The target was an antibiotic biosynthesis monooxygenase from Phenylobacterium. Its site was largely helical: one stretch ran from E16 to P27, another from D65 to D77, and E82 lay in a loop. The binder was an antibody Fv. All structures and effects on binding were computed, and none was measured.

Target sequence: MYVITRRFQSMSSVAEAAARAEAGLAPMLVAATGFKGYHIIDAGGGVGLSVTMFETREDADRVKDRALDWIRQNLSDLYQGEPEVTAGEVIYSARPETMGGREASSVQTEARPH

Starting binder: VH: EVQLEQSGAELMKPGASVKISCKATGYTFTDAAIEWIKQRPGHSLEWIGEIELRSGNLYYNEKVKGKVTFTADASSNTAYMQLSSLTSEDSAVYYCARTWNAESYWGQGTTLTVSS VL: DIELTQSPATLSVTPGDSVSLSCRASQSIASGVHWYQQKSHESPRLLIKYASSLMSGIPSRFSGSGSGTDFTLSINSVETEDFGVYFCQQIYGDPKTFGGGTKLDIK

Structure prediction before any mutation:
């Protein structure tokens, strides 16, 4: 799994950004091959974060430019400067209904409760 | 003030090509996309597509694939739409528009008439 | 393609009347609708963004509502300058399609 994070500063309204993204960005992401999740986080202090998750880096790469084009065209009145982008492979994941573990592990059904 | 100034009316023959210009002033040209919209007399508006000027990416309505080509010249702050193999169905008013952060500025329109 | 159906096609009113214009989408599009006014021989003018956000410089007698598939543009106390054609546009997915328009005519 591959994750792209974007950090936005001096945001006037993270809630307005989320509403616009629901109406115009999320549909494109949800329809894309390998889509795993999209979250917008109000981090407070005028900071917004987005987390976009795909099955593979290649899946993420196919949509990243169009997503960035959309963000610039539709959200740039809501933040200052350029968003800070950090992306990488997920090397550990845990969820309430699954047992945690390394994705590259060859051991099926292994459980590691936190 | 944001302004989009389009080229003048065109009278064309079937099978020809035409290039419509859209000159942008009042903002940094590469900060916004330029969209193109068609309106035939008595019909609704039809989205043709857009050029994203910072990335250079082009987004076309699939219905016009092979009919239209978007280009731009950043040195003159001008976007272009070329229509090829003209038919009477291409007779319309064509608008360029800048939509940026849901602010919408439209050119005055360019009337294209395709007549035998 | 996402289709937008506007109704009625024509609405004849007297200045001072209040009206509502309908736009229905062929699928859920959240708040992904813009509303435009086009007067005779003019370019379209954006009135409402994202279903309900009034653009700067647009009179407060205009308002928008709706989410999902059903959207409404309302004009409280129509003025003579309001006559023209009104279009909805979805910006949820490509191609960014328009409705067929509602013509607001003087009665």
């Amino acid at each position: 799994m591959y994750v792209i994070t974007r950090r936005f500063q001096s945001m006037s309204s993270v809630a307005e950004a989320a509403a616009r993204a629901e109406a115009g960005l999320a549909p494109m992401l949800v329809a894309a091959t390998g889509f795993k999740g999209y979250h917008i986080i109000d981090a407070g202090g005028g900071v917004g974060l987005s987390v976009t998750m795909f099955e593979t880096r290649e899946d993420a790469d196919r949509v990243k430019d169009r997503a960035l084009d959309w963000i610039r065209q539709n959200l740039s009145d809501l933040y200052q400067g350029e968003p800070e982008v950090t992306a990488g492979e997920v090397i550990y994941s845990a969820r309430p209904e699954t047992m945690g573990g390394r994705e590259a592990s060859s051991v099926q059904t292994e459980a590691r409760p936190h | 003030e944001v302004q989009l100034e389009q080229s003048g009316a065109e009278l064309m023959k079937p099978g020809a090509s035409v290039k419509i210009s859209c000159k942008a002033t009042g903002y940094t040209f590469t900060d916004a996309a330029i969209e193109w919209i068609k309106q035939r007399p008595g019909h609704s508006l039809e989205w043709i597509g857009e050029i994203e000027l910072r990335s250079g990416n082009l987004y076309y309505n699939e219905k016009v694939k092979g009919k239209v080509t978007f280009t731009a010249d950043a040195s003159s702050n001008t976007a272009y739409m070329q229509l090829s193999s003209l038919t009477s169905e291409d007779s319309a008013v064509y608008y360029c528009a800048r939509t940026w952060n849901a602010e919408s500025y439209w050119g005055q329109g360019t009337t294209l008439t395709v007549s035998s | 393609d996402i289709e937008l159906t506007q109704s009625p096609a024509t609405l004849s009113v007297t200045p001072g009347d209040s009206v509502s214009l309908s736009c229905r989408a062929s699928q859920s599009i959240a708040s992904g609708v813009h509303w435009y006014q086009q007067k005779s021989h003019e370019s379209p003018r954006l009135l409402i963004k994202y279903a309900s956000s009034l653009m700067s410089g647009i009179p407060s007698r205009f308002s928008g509502s709706g989410s999902g598939t059903d959207f409404t543009l309302s004009i409280n106390s129509v003025e003579t300058e309001d006559f023209g054609v009104y279009f909805c546009q979805q910006i949820y997915g490509d191609p960014k399609t328009f409705g067929g328009g509602t013509k607001l005519d003087i009665k």

Binder residues carry HC (heavy chain) or LC (light chain), numbered sequentially along each chain; unprefixed residues are the target's. Initially, the HC loops gathered around D69, Q73 and S76, while the LC covered R20 to P27 and reached R66 and N74. Each mutant was built on, and compared with, the best design so far.

Here's my read on LC Y50→F with LC D94→W: probably a gain in affinity. Losing its hydroxyl cost LC 50, in CDR-L2, a hydrogen bond to N74, but the ring now lay against W70 and N74 as well as R20 and A23. LC 94, in CDR-L3, gave up a salt bridge and only grazed R66. Better nonpolar packing may have outweighed both polar losses. Both mutations were kept.

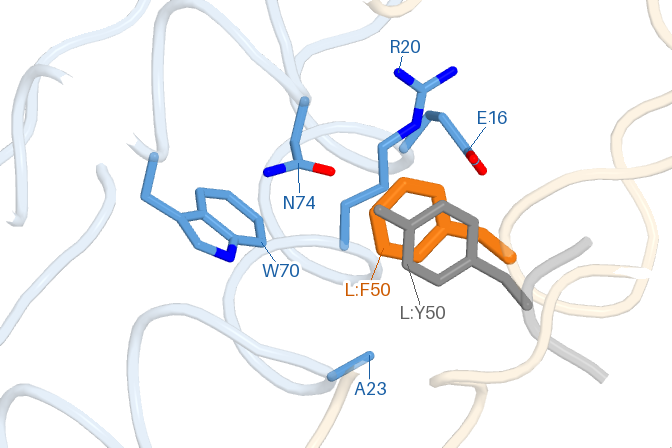
LC Y50→F beside R20, A23, W70 and N74, with the old side chain gray, the new one orange and target residues blue. Only one of the repeated predictions is pictured each time, with dashes for its possible hydrogen bonds; the description keeps to bonds found in a majority of the models.

Introducing LC F50→Y and LC Y92→F greatly decreased predicted affinity. LC Y50 regained its hydrogen bond to N74 but lost W70, while LC 92, in CDR-L3, still rested on A23 and P27. That suggested a hydroxyl suited position 50 poorly, although the other mutation could have contributed.

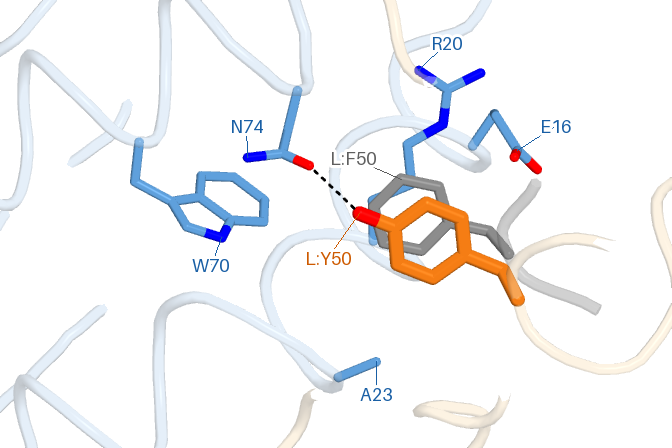
LC F50→Y beside R20, A23, W70 and N74.

Bearing HC R54→Y and LC F50→L, the binder was predicted to bind far less strongly. HC R54, in CDR-H2, had sat near the like-charged R72, and leucine offered less surface than the LC F50 ring. No reliable bound structure emerged, so the cause remained open.

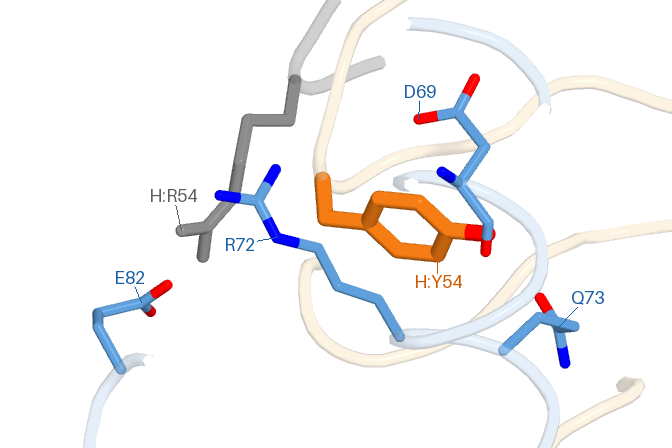
HC R54→Y beside D69, R72, Q73 and E82.

Next came HC S55→Y, HC Y59→F and LC F50→M, and the result was a much looser binder in the model. In CDR-H2, HC S55 had lacked a stable contact and HC Y59 had leaned on R66. The mutant could not be placed with confidence; flexible methionine may have been a poor substitute for a flat ring.

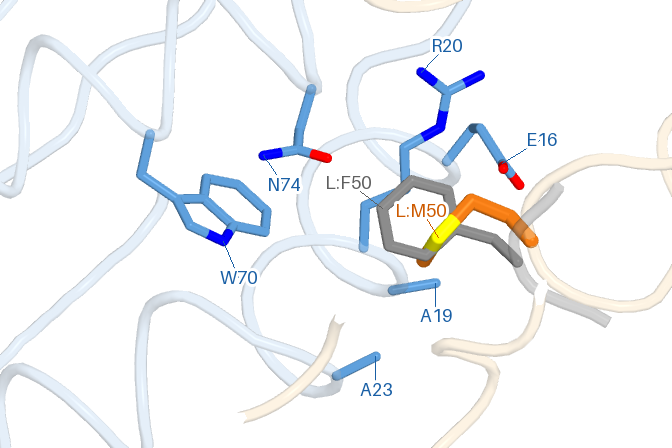
LC F50→M overlaid on the earlier pose, near R20, A23, W70 and N74.

My read on HC E52→Y, LC A30→S and LC I91→V: affinity probably rose. In CDR-H2, tyrosine replaced an acid close to the acidic D69 and packed against D69 and Q73, plausibly relieving repulsion. LC S30, in CDR-L1, added a hydrogen bond to E22, while LC 91, in CDR-L3, still only brushed A23 and G24. The backbones of HC A33 and HC T99 also gained hydrogen bonds to Q73. All three mutations went forward.

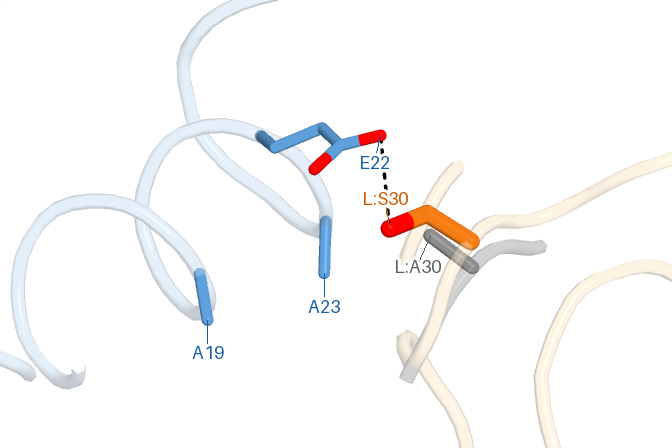
LC A30→S beside A19, E22 and A23.

Introducing HC A32→L and LC S31→D sharply lowered computed affinity. Both small CDR1 residues had been marginal, HC A32 by Q73 and LC S31 by A19 and A23. Added bulk, or an acid near an already acidic helix, might have been responsible, but there was no dependable complex to inspect.

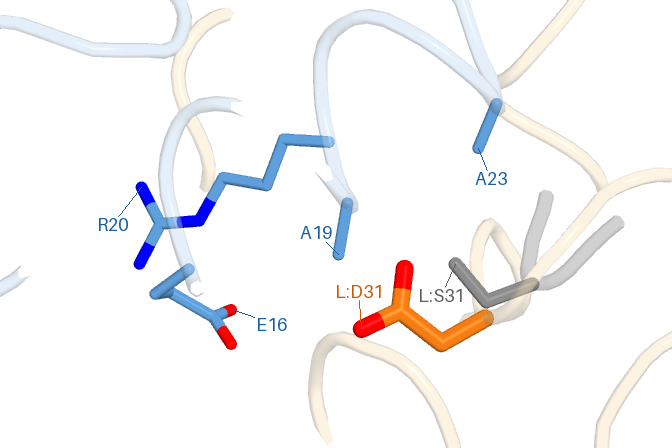
LC S31→D overlaid on the earlier pose, near E16, A19, R20 and A23.

With HC Y52→L and LC V91→Y, the binder was expected to bind much more weakly. Leucine kept D69 but lost Q73, and the larger LC Y91 merely skimmed G24. The binder shifted, breaking the hydrogen bonds from HC T99 to Q73 and HC N101 to S76. Either size change could have unseated it.

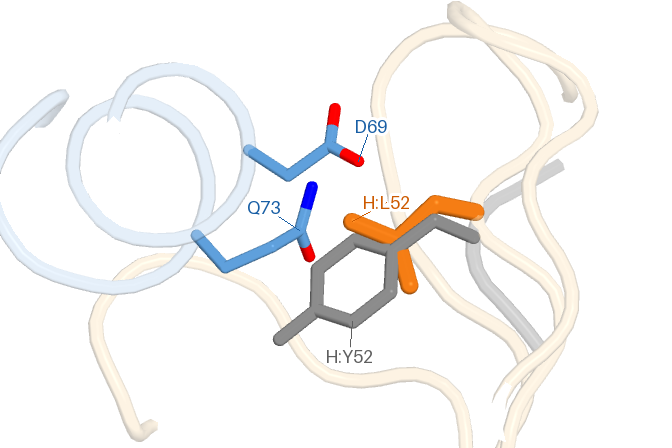
HC Y52→L beside D69 and Q73.

The pair evaluated next, HC R54→L and HC N101→E, gave a far looser predicted binder. Leucine forfeited the salt bridge to E82. In CDR-H3, glutamate still touched S76 but lost asparagine's hydrogen bonds to S76 and the D77 backbone, perhaps because D77 repelled it. Contacts with Q73 and D69 were lost too.

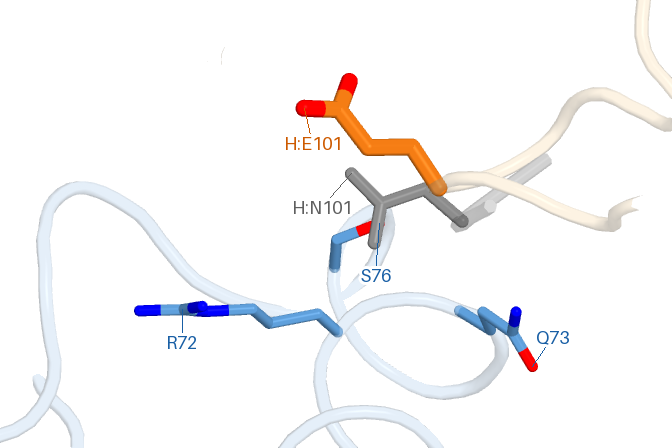
HC N101→E near R72, Q73 and S76, with the old binder laid onto the new pose.

For HC N101→R with LC S53→I, my read is a probable gain in affinity. Arginine hydrogen-bonded to both the side chain and backbone of S76 and lay against D77, where a positive charge should be welcome, though no salt bridge appeared. LC 53, in CDR-L2, traded a hydrogen bond to E16 for glancing contact with E16 and R20. Both were carried forward, their separate contributions unknown.

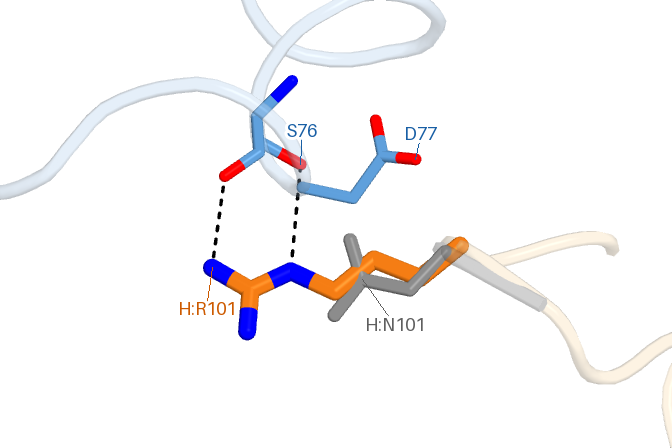
HC N101→R beside S76 and D77.

Introducing HC Y52→R, LC S30→T and LC F50→V cut predicted affinity severely. Two rings went at once, one from D69 and Q73 and the other from the patch around W70, and LC 30 gained a methyl group near E22 and A23. Lost packing was a reasonable guess, but the mutant's placement was too uncertain to confirm it.

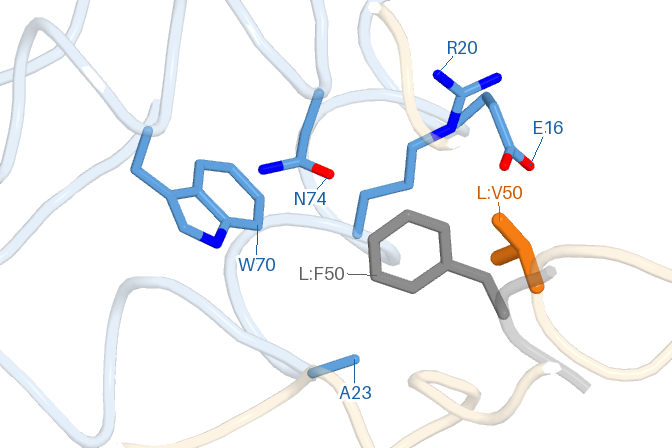
LC F50→V overlaid on the earlier pose, near R20, A23, W70 and N74.

Carrying HC N57→D and HC R101→Q, the binder bound far less strongly in the prediction. HC N57, in CDR-H2, had hydrogen-bonded to D69; aspartate, which lacks the amide donor and adds a like charge, did not. Glutamine lost the hydrogen bonds to S76. A new salt bridge between HC E50 and R66 evidently did not compensate.

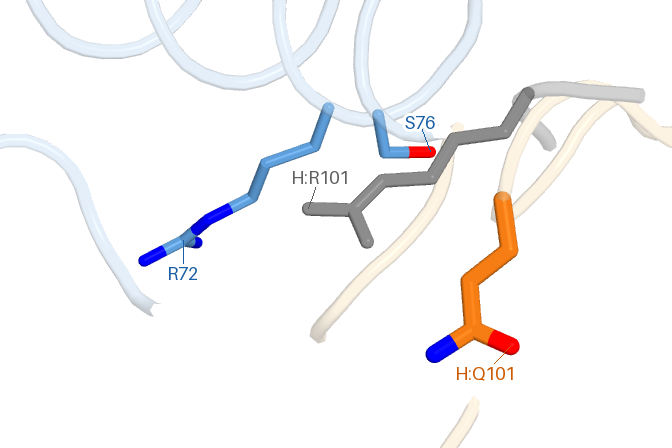
HC R101→Q near R72 and S76, with the old binder laid onto the new pose.

HC S55→E and LC V91→A were evaluated together, and the modelled binder was looser. HC S55, which by now hydrogen-bonded to D69, became an acid close to D65. Since LC 91 had hardly engaged the target, the lost bond and added repulsion seemed the likelier explanation.

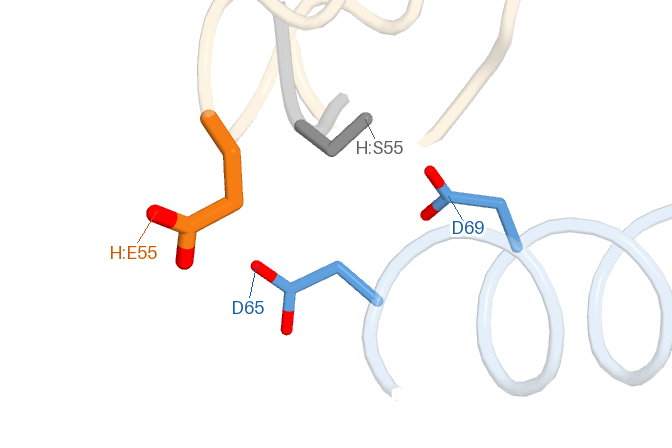
HC S55→E beside D65 and D69.

Here's my read on HC N57→I with LC F50→V: probably a large loss in affinity. Isoleucine could not supply asparagine's hydrogen bond to D69, and valine was probably too short to span R20, A23, W70 and N74. Without a trustworthy pose, these remained chemical arguments.

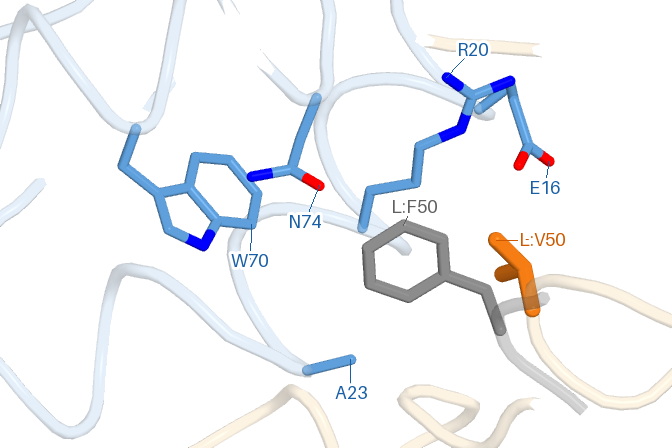
LC F50→V overlaid on the earlier pose, near E16, R20, A23, W70 and N74.

Introducing HC R54→N, LC S31→A and LC W94→Y left predicted affinity about unchanged. HC 54 lost its salt bridge to E82 but also its like-charge encounter with R72, effects that may have cancelled. Tyrosine packed against R66 as tryptophan had come to do, and LC 31 stayed peripheral. None of these mutations was kept.

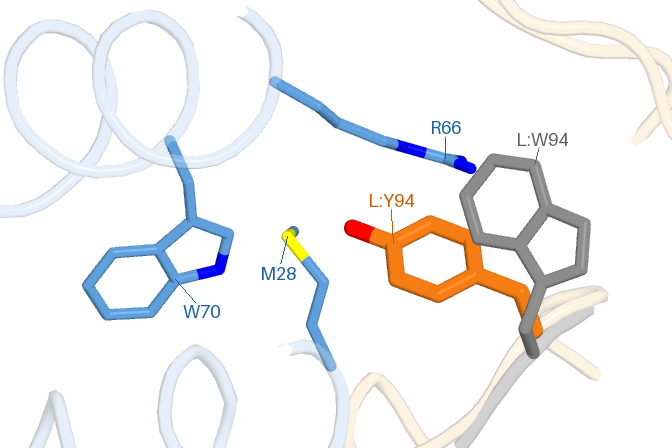
LC W94→Y beside M28, R66 and W70.

Bearing HC S55→D, HC Y59→W and LC F50→L, the binder was computed to bind much less tightly. Both HC positions lost hydrogen bonds to D69, and the new aspartate sat near the acidic D65. The binder moved, taking LC 50 from R20, A23 and W70 toward D77 and breaking contacts with Q73. Repulsion and altered packing could both have contributed.

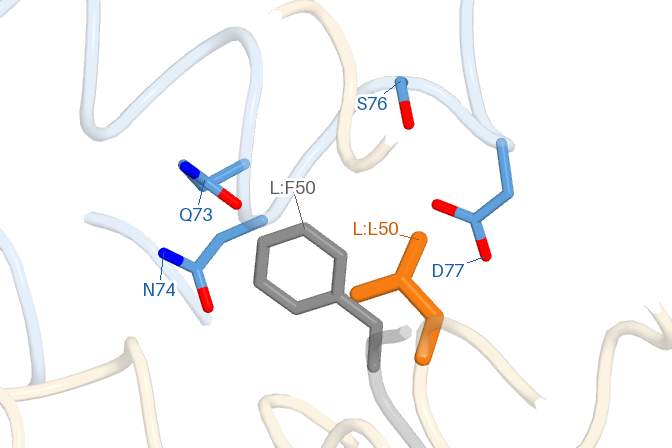
LC F50→L near Q73, N74, S76 and D77, with the old binder laid onto the new pose.

When LC S30→R and LC Y92→H were evaluated, the result was a far looser predicted binder. Yet arginine formed a salt bridge with E22, and histidine kept the packing on A23 and P27 while adding a hydrogen bond to the A23 backbone. HC R101 did lose a hydrogen bond to S76, but the contacts explained the drop poorly.

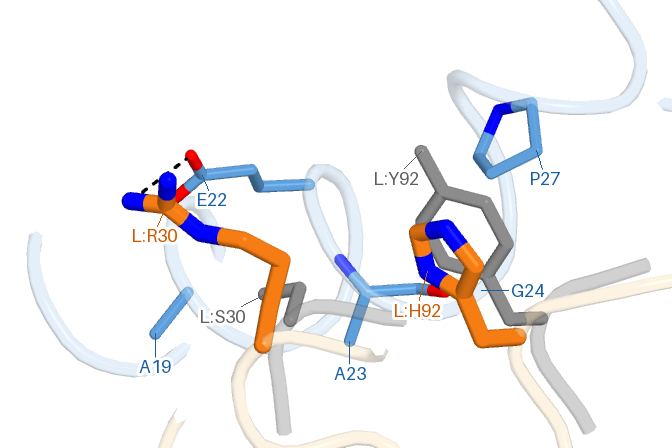
LC Y92→H and LC S30→R beside E22, A23 and P27.

My read on HC R54→W, LC Y92→T and LC W94→Q: probably no real difference. HC W54 exchanged the E82 salt bridge for packing against D69 and R72. Threonine held A23 and P27 and hydrogen-bonded to the A23 backbone, while glutamine scarcely reached R66. These positions seemed adaptable, though gains may have masked losses. The best design so far stood.

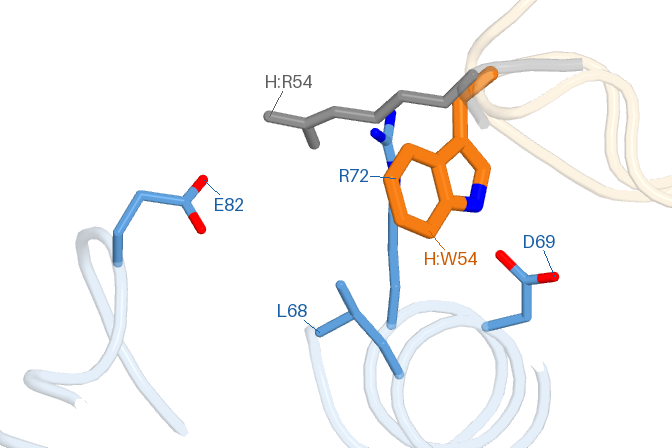
HC R54→W beside D69, R72 and E82.

Introducing HC Y59→P, HC R101→N and LC Y92→D reduced expected affinity drastically, and no convincing complex emerged. Proline removed a ring that had touched R66 and hydrogen-bonded to D69, and aspartate put charge where tyrosine had covered the nonpolar A23 and P27. Asparagine had served at HC 101 earlier, making the other two the stronger suspects.

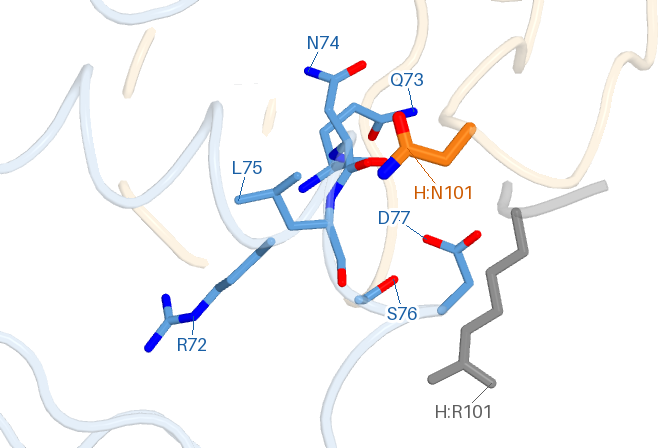
HC R101→N overlaid on the earlier pose, near Q73, S76 and D77.

The best design overall combined HC E52→Y and HC N101→R with LC A30→S, LC Y50→F, LC S53→I, LC I91→V and LC D94→W. It was predicted to bind far better than the starting antibody, with a confidently modelled interface.

Final binder: VH: EVQLEQSGAELMKPGASVKISCKATGYTFTDAAIEWIKQRPGHSLEWIGEIYLRSGNLYYNEKVKGKVTFTADASSNTAYMQLSSLTSEDSAVYYCARTWRAESYWGQGTTLTVSS VL: DIELTQSPATLSVTPGDSVSLSCRASQSISSGVHWYQQKSHESPRLLIKFASILMSGIPSRFSGSGSGTDFTLSINSVETEDFGVYFCQQVYGWPKTFGGGTKLDIK

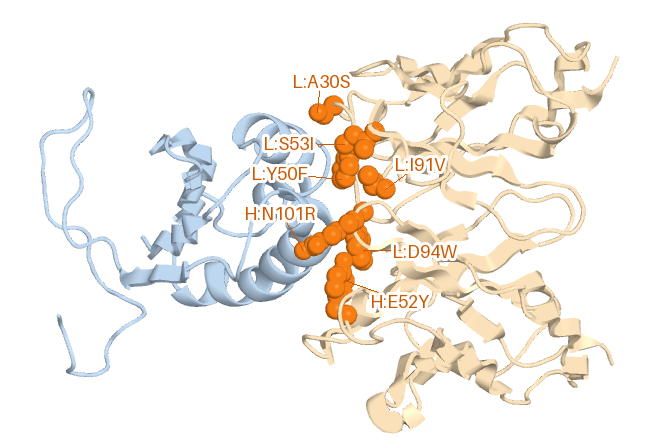
The final complex, with the target pale blue, the binder pale orange and side chains that differ from the start as orange spheres.

Because mutations always came in groups, the preferences at individual positions were inferences. The predictions favored phenylalanine at LC 50, against R20, A23, W70 and N74; every mutant that replaced it fared much worse. They favored tyrosine at HC 52 across D69 and Q73, with backbone hydrogen bonds to Q73 from HC 33 and HC 99. Around D69 they favored neutral hydrogen-bond donors (HC S55, HC N57 and HC Y59), and at HC 101 an arginine engaging S76 and D77. Small residues at LC 30 and LC 91 and uncharged cover for A23 and P27 at LC 92 completed the picture, while HC 54 and LC 94 allowed more variety. The predictions argued against acids facing D65, D69 or D77, against trading the rings at LC 50 and HC 52 for aliphatic side chains, and against assuming that an extra salt bridge or hydrogen bond meant tighter binding.